# An antibody Fv against a pentapeptide repeat protein

An arginine in a loop of the target, a pentapeptide repeat-containing protein from Actinomycetes, meets both chains of the starting antibody Fv. It offers a positive charge, a long side chain to lie against and a backbone available for hydrogen bonding.

Target: LLLKTSELARAKAPGRKKNPRGAALRGARLSGANLRGANLRGAYLIAADLSRADLRTADLIGADLRDANLRGADLRGAVFLTQPQLNAAHGDPKTHIPPPLTRPTHWT

Starting Fv: VH: QVQLQQSGTELVMPGASVKMSCKASGYDITDFAMHWVKQRPGQGLEWIGSILKAFNIISHNEKFKGKATLTVDESSSTAYMQLSSLTSEDSAVYFCSRSGDGQNRLDYWGQGTSVTVSS VL: DIVLTQSPAILSVSPGERVSFSCRASQNIENYLHWYQQRTNESPRLIIKYASTLESGIPSRFSGSGSGTDFTLSINSVESEDIADYYCQQGNTNLITFGGGTKLELK

All structures and outcomes here are computed predictions, not measurements. Binder residues are marked HC (heavy chain) or LC (light chain), and numbering is sequential along each chain.

The arginine is target R29. Its side chain forms a salt bridge with LC E30 and hydrogen bonds with LC Y32 and LC N92, while its backbone pairs with those of HC G102 and LC N94. Nearby, HC L52, F55 and I57 cover a largely nonpolar patch around target L25. Each mutant is made from, and compared with, the best design so far: the incumbent.

## LC N92K

With LC N92K, in CDR-L3, the modelled interface deteriorates. Asparagine hydrogen-bonds to target R29 through its side chain, whereas lysine does so through its backbone. The pose shifts, LC N94 reaches target A33, and the LC E30 salt bridge breaks. A second positive charge may be unwelcome beside the arginine.

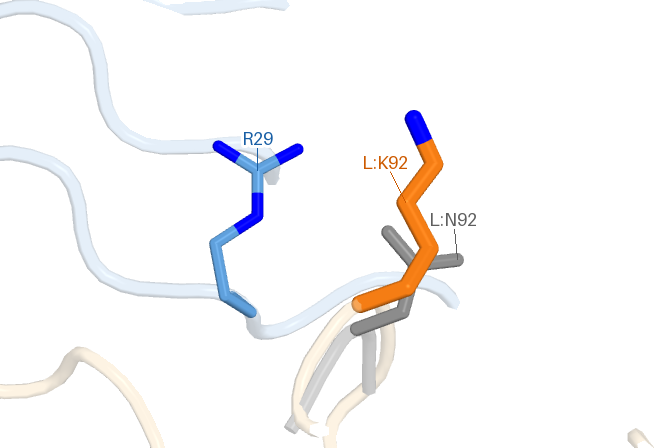
LC N92K beside target R29, with the old side chain gray, the new one orange and the target blue. Each close-up shows one of several predicted models, with close polar atoms joined by dashes; the text goes by what most predictions agree on, which may be fewer bonds.

## HC D101I

The CDR-H3 mutant HC D101I is predicted to bind far worse. The aspartate only grazes target A24, yet isoleucine leaves the Fv without a reliable placement. So slight a contact does not explain the loss.

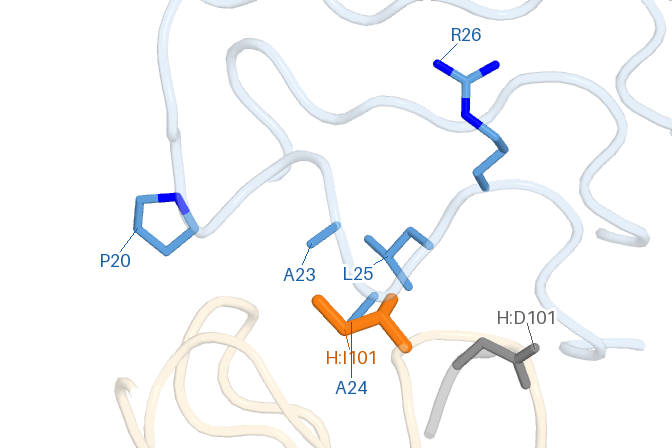
HC D101I, overlaid on the incumbent's pose, with target P20, A24, L25 and R26.

## LC N94S

Swapping in LC N94S, in CDR-L3, leaves predicted binding essentially unchanged, and the incumbent stays. Both residues pair with the backbone of target R29 and rest against target L30, which suggests that the side-chain amide is dispensable.

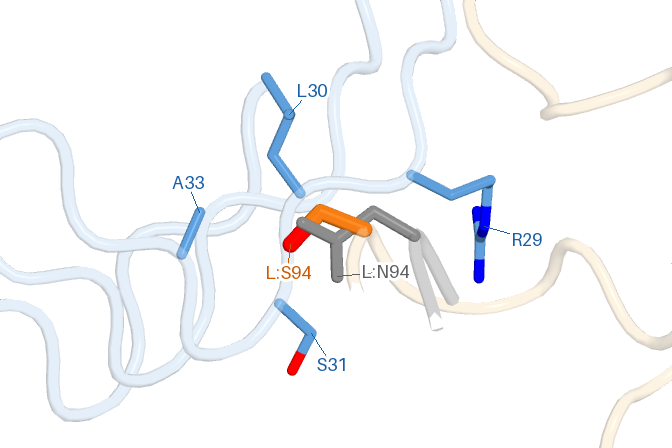
LC N94S with target R29, L30, S31 and A33.

## HC G102W

The modelled interface deteriorates sharply with HC G102W, in CDR-H3. Glycine makes a backbone-to-backbone hydrogen bond with target R29, and the mutant finds no dependable pose. This close approach probably leaves little room for an indole, or requires glycine's flexibility.

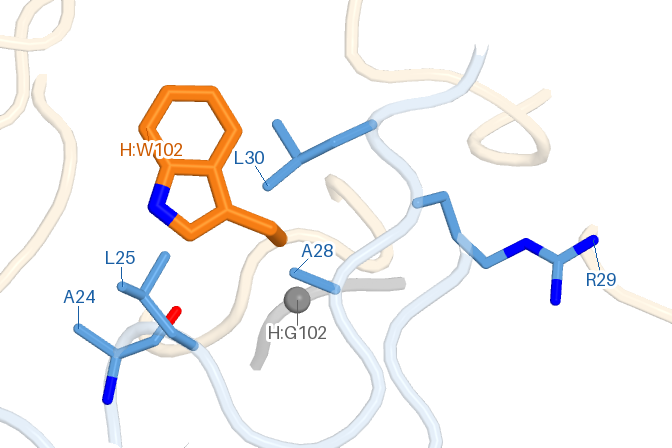
HC G102W with target A24, L25, A28, R29 and L30.

## HC D31L

HC D31L, in CDR-H1, is predicted to bind better and becomes the incumbent. Aspartate lies against target P20; leucine touches both P20 and R21. A nonpolar side chain plausibly suits the proline ring and the arginine's hydrocarbon stem. Elsewhere, HC D101 gains a salt bridge to target R16, which may contribute.

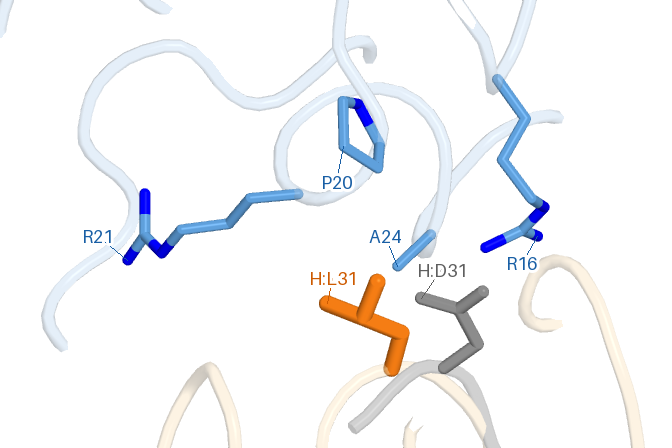
HC D31L with target R16, P20, R21 and A24.

## HC D101F

Back in CDR-H3, HC D101F is predicted to bind far worse. Phenylalanine trades the salt bridge with target R16 for packing against target L25 and L30, and the backbone of LC N92 loses its hydrogen bond to target R29. Isoleucine fares badly even in a design lacking that bridge, so the aspartate may have another role, perhaps in shaping the loop.

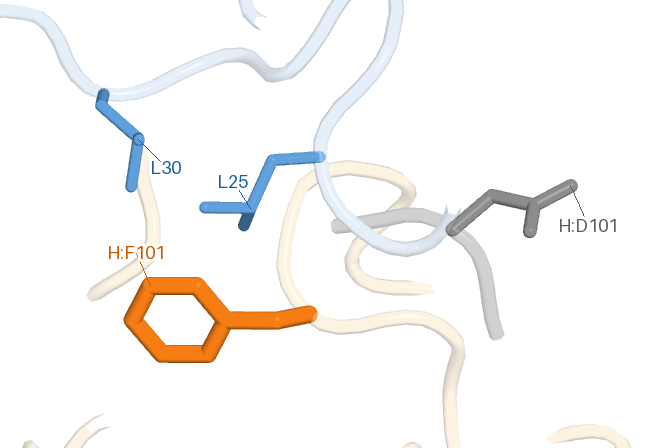
HC D101F with target L25 and L30, the incumbent overlaid on the mutant's pose.

## HC A54Q

In the CDR-H2 mutant HC A54Q, the modelled interface deteriorates. Glutamine packs against target R21, which alanine only brushes, and contacts appear elsewhere with target N39 and G27. However, HC D101 loses its salt bridge, HC N104 its hydrogen bond to the target R29 backbone, and LC N94 its contact with target L30. The longer side chain may gain locally by displacing the rest of the Fv.

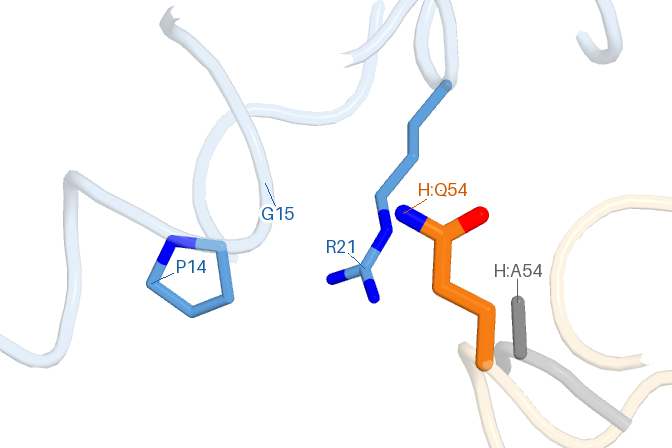
HC A54Q with target P14, G15 and R21.

## LC T93R

Predicted binding is far worse after LC T93R, in CDR-L3. Threonine sits at the margin of target R29 and S31, and the mutant cannot be placed with confidence. Added bulk or repulsion from R29 could be responsible, but the contacts do not settle it.

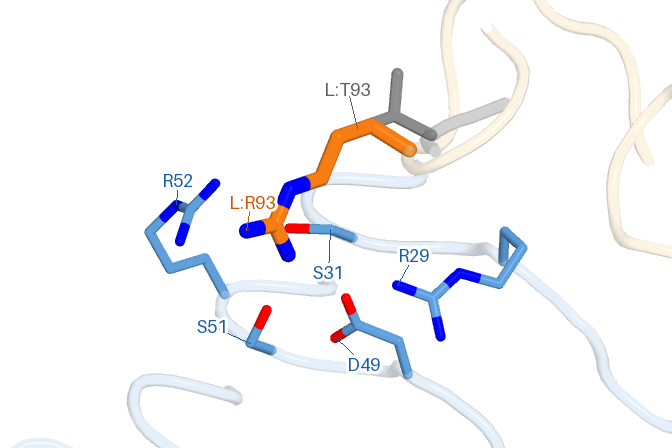
LC T93R, overlaid on the incumbent's pose, with target R29, S31, D49 and R52.

## LC N92I

LC N92I, in the same loop, makes the modelled interface deteriorate severely. The incumbent's asparagine hydrogen-bonds to target R29 through both backbone and side chain; with isoleucine, no convincing pose emerges. Neither the isoleucine nor the lysine side chain can accept a hydrogen bond from arginine, which may explain both results.

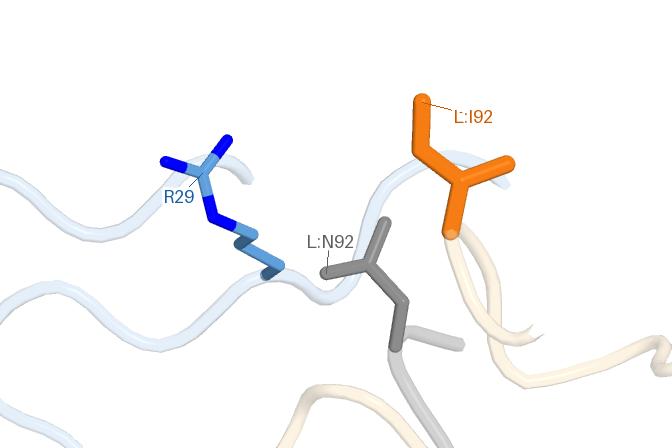
LC N92I beside target R29.

## HC G100Y

The modelled interface improves with HC G100Y, in CDR-H3, and the swap joins HC D31L in the incumbent. Glycine has no lasting target contact, whereas tyrosine hydrogen-bonds through its backbone to target R16. HC F55 gains packing with target A24 and N39 and pairs with the N39 backbone, although the HC D101 salt bridge and the HC N104 hydrogen bond are lost. Since the ring has no clear target partner, the benefit may come from a changed loop conformation.

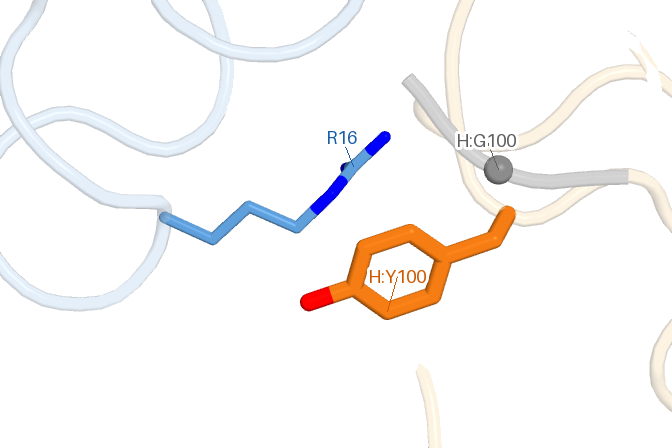
HC G100Y beside target R16.

## HC N104W

Further along CDR-H3, HC N104W is predicted to bind better and is carried forward. Asparagine now scarcely reaches target R29. Tryptophan hydrogen-bonds to that residue's backbone and lies against target L30, while HC F55 gives up its packing with target N39. Indole seems well suited here because it combines a hydrogen-bond donor with a broad nonpolar face.

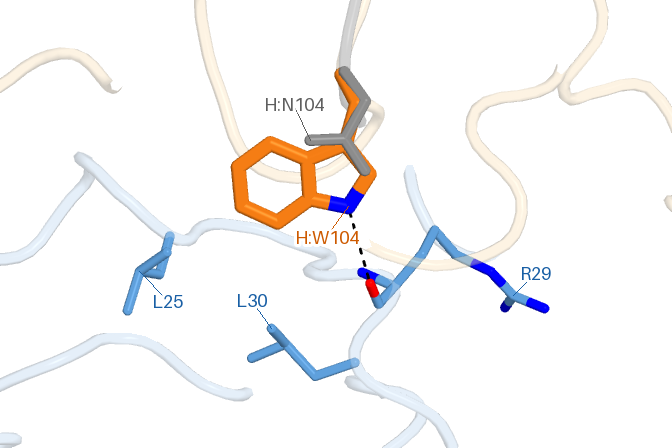
HC N104W with target L25, R29 and L30.

## HC L31D

When HC L31D restores the original CDR-H1 residue, the modelled interface deteriorates. Leucine covers target P20 and R21, and its backbone hydrogen-bonds to target R16; aspartate merely skims target P20 and A24. HC F32 and HC Y100 also release R16, and new contacts elsewhere do not compensate. The preference for leucine thus holds in two backgrounds.

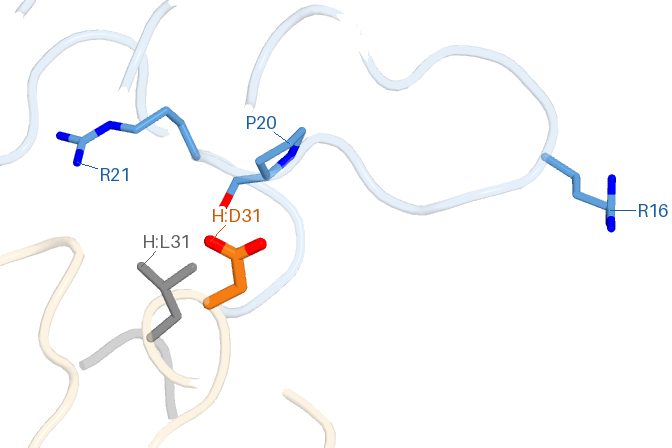
HC L31D with target R16, P20 and R21.

## LC Y32R

The CDR-L1 mutant LC Y32R is predicted to bind far worse. Arginine lies against target R29 as tyrosine does, but brings like charges together. CDR-L3 picks up contacts, while HC L31 and HC Q103 lose hydrogen bonds and HC W104 leaves target L30. Repulsion probably disturbs the fit across both chains.

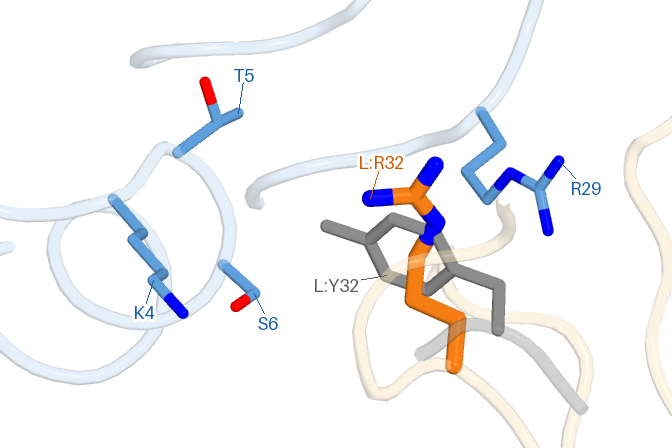
LC Y32R with target K4, T5, S6 and R29.

## HC F55M

Predicted binding is worse with HC F55M, in CDR-H2. Methionine keeps the packing against target R21, L25 and L40 and the backbone bond to target N39, but misses target A24. HC L31, F32 and Y100 all lose hold of target R16. A flexible chain may brace this region less well than a rigid ring.

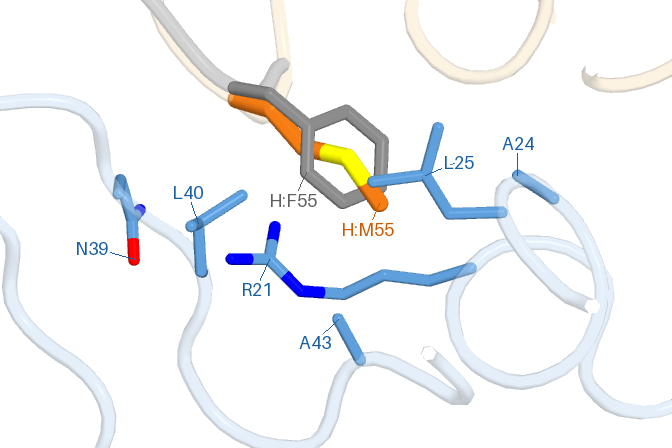
HC F55M with target R21, A24, L25, N39 and L40.

## HC F55T

At the same position, HC F55T makes the modelled interface deteriorate greatly. Threonine retains only the backbone bond to target N39 and contact with target L40. HC L31 and F32 lose target R16, and HC A54 loses its backbone hydrogen bond to target R21. The order of phenylalanine, methionine and threonine suggests that this patch rewards nonpolar bulk.

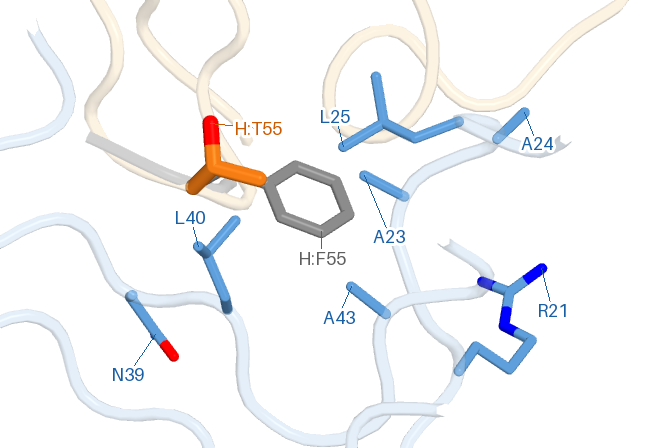
HC F55T with target R21, A24, L25, N39 and L40.

## HC D31L/G100Y/N104W

The best design carries HC D31L/G100Y/N104W with an unchanged light chain. It is predicted to bind far better than the starting Fv, and its interface is modelled with confidence.

Final Fv: VH: QVQLQQSGTELVMPGASVKMSCKASGYDITLFAMHWVKQRPGQGLEWIGSILKAFNIISHNEKFKGKATLTVDESSSTAYMQLSSLTSEDSAVYFCSRSYDGQWRLDYWGQGTSVTVSS VL: DIVLTQSPAILSVSPGERVSFSCRASQNIENYLHWYQQRTNESPRLIIKYASTLESGIPSRFSGSGSGTDFTLSINSVESEDIADYYCQQGNTNLITFGGGTKLELK

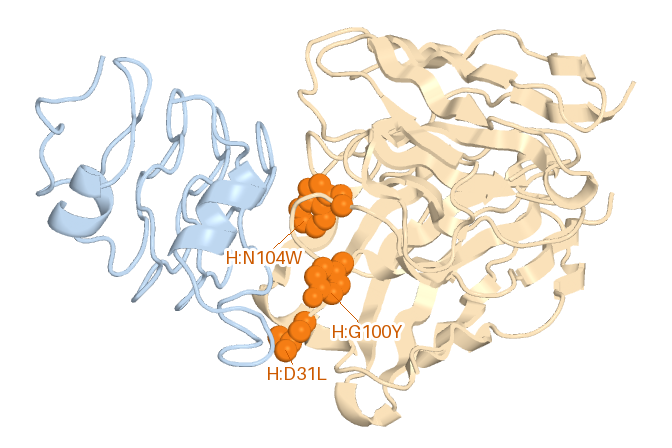
The whole complex, with the target pale blue, the binder pale orange and the HC D31L/G100Y/N104W side chains as orange spheres.

## What this target wants from a binder

Around target R29, the predictions favor keeping acidic LC E30, aromatic LC Y32, hydrogen-bond-accepting LC N92 and tiny HC G102. LC 94 bonds through its backbone and takes serine or asparagine.

On the target's nonpolar surfaces, they favor leucine at HC 31 against P20 and R21, phenylalanine at HC 55 against A24, L25 and L40, and tryptophan at HC 104 against L30. Tyrosine is preferred to glycine at HC 100, possibly for its effect on the loop.

They disfavor positive charge at LC 32, 92 and 93, isoleucine at LC 92, larger side chains at HC 54 and 102, smaller ones at HC 55, and hydrophobic replacements for HC D101, even where that aspartate has little contact with the target.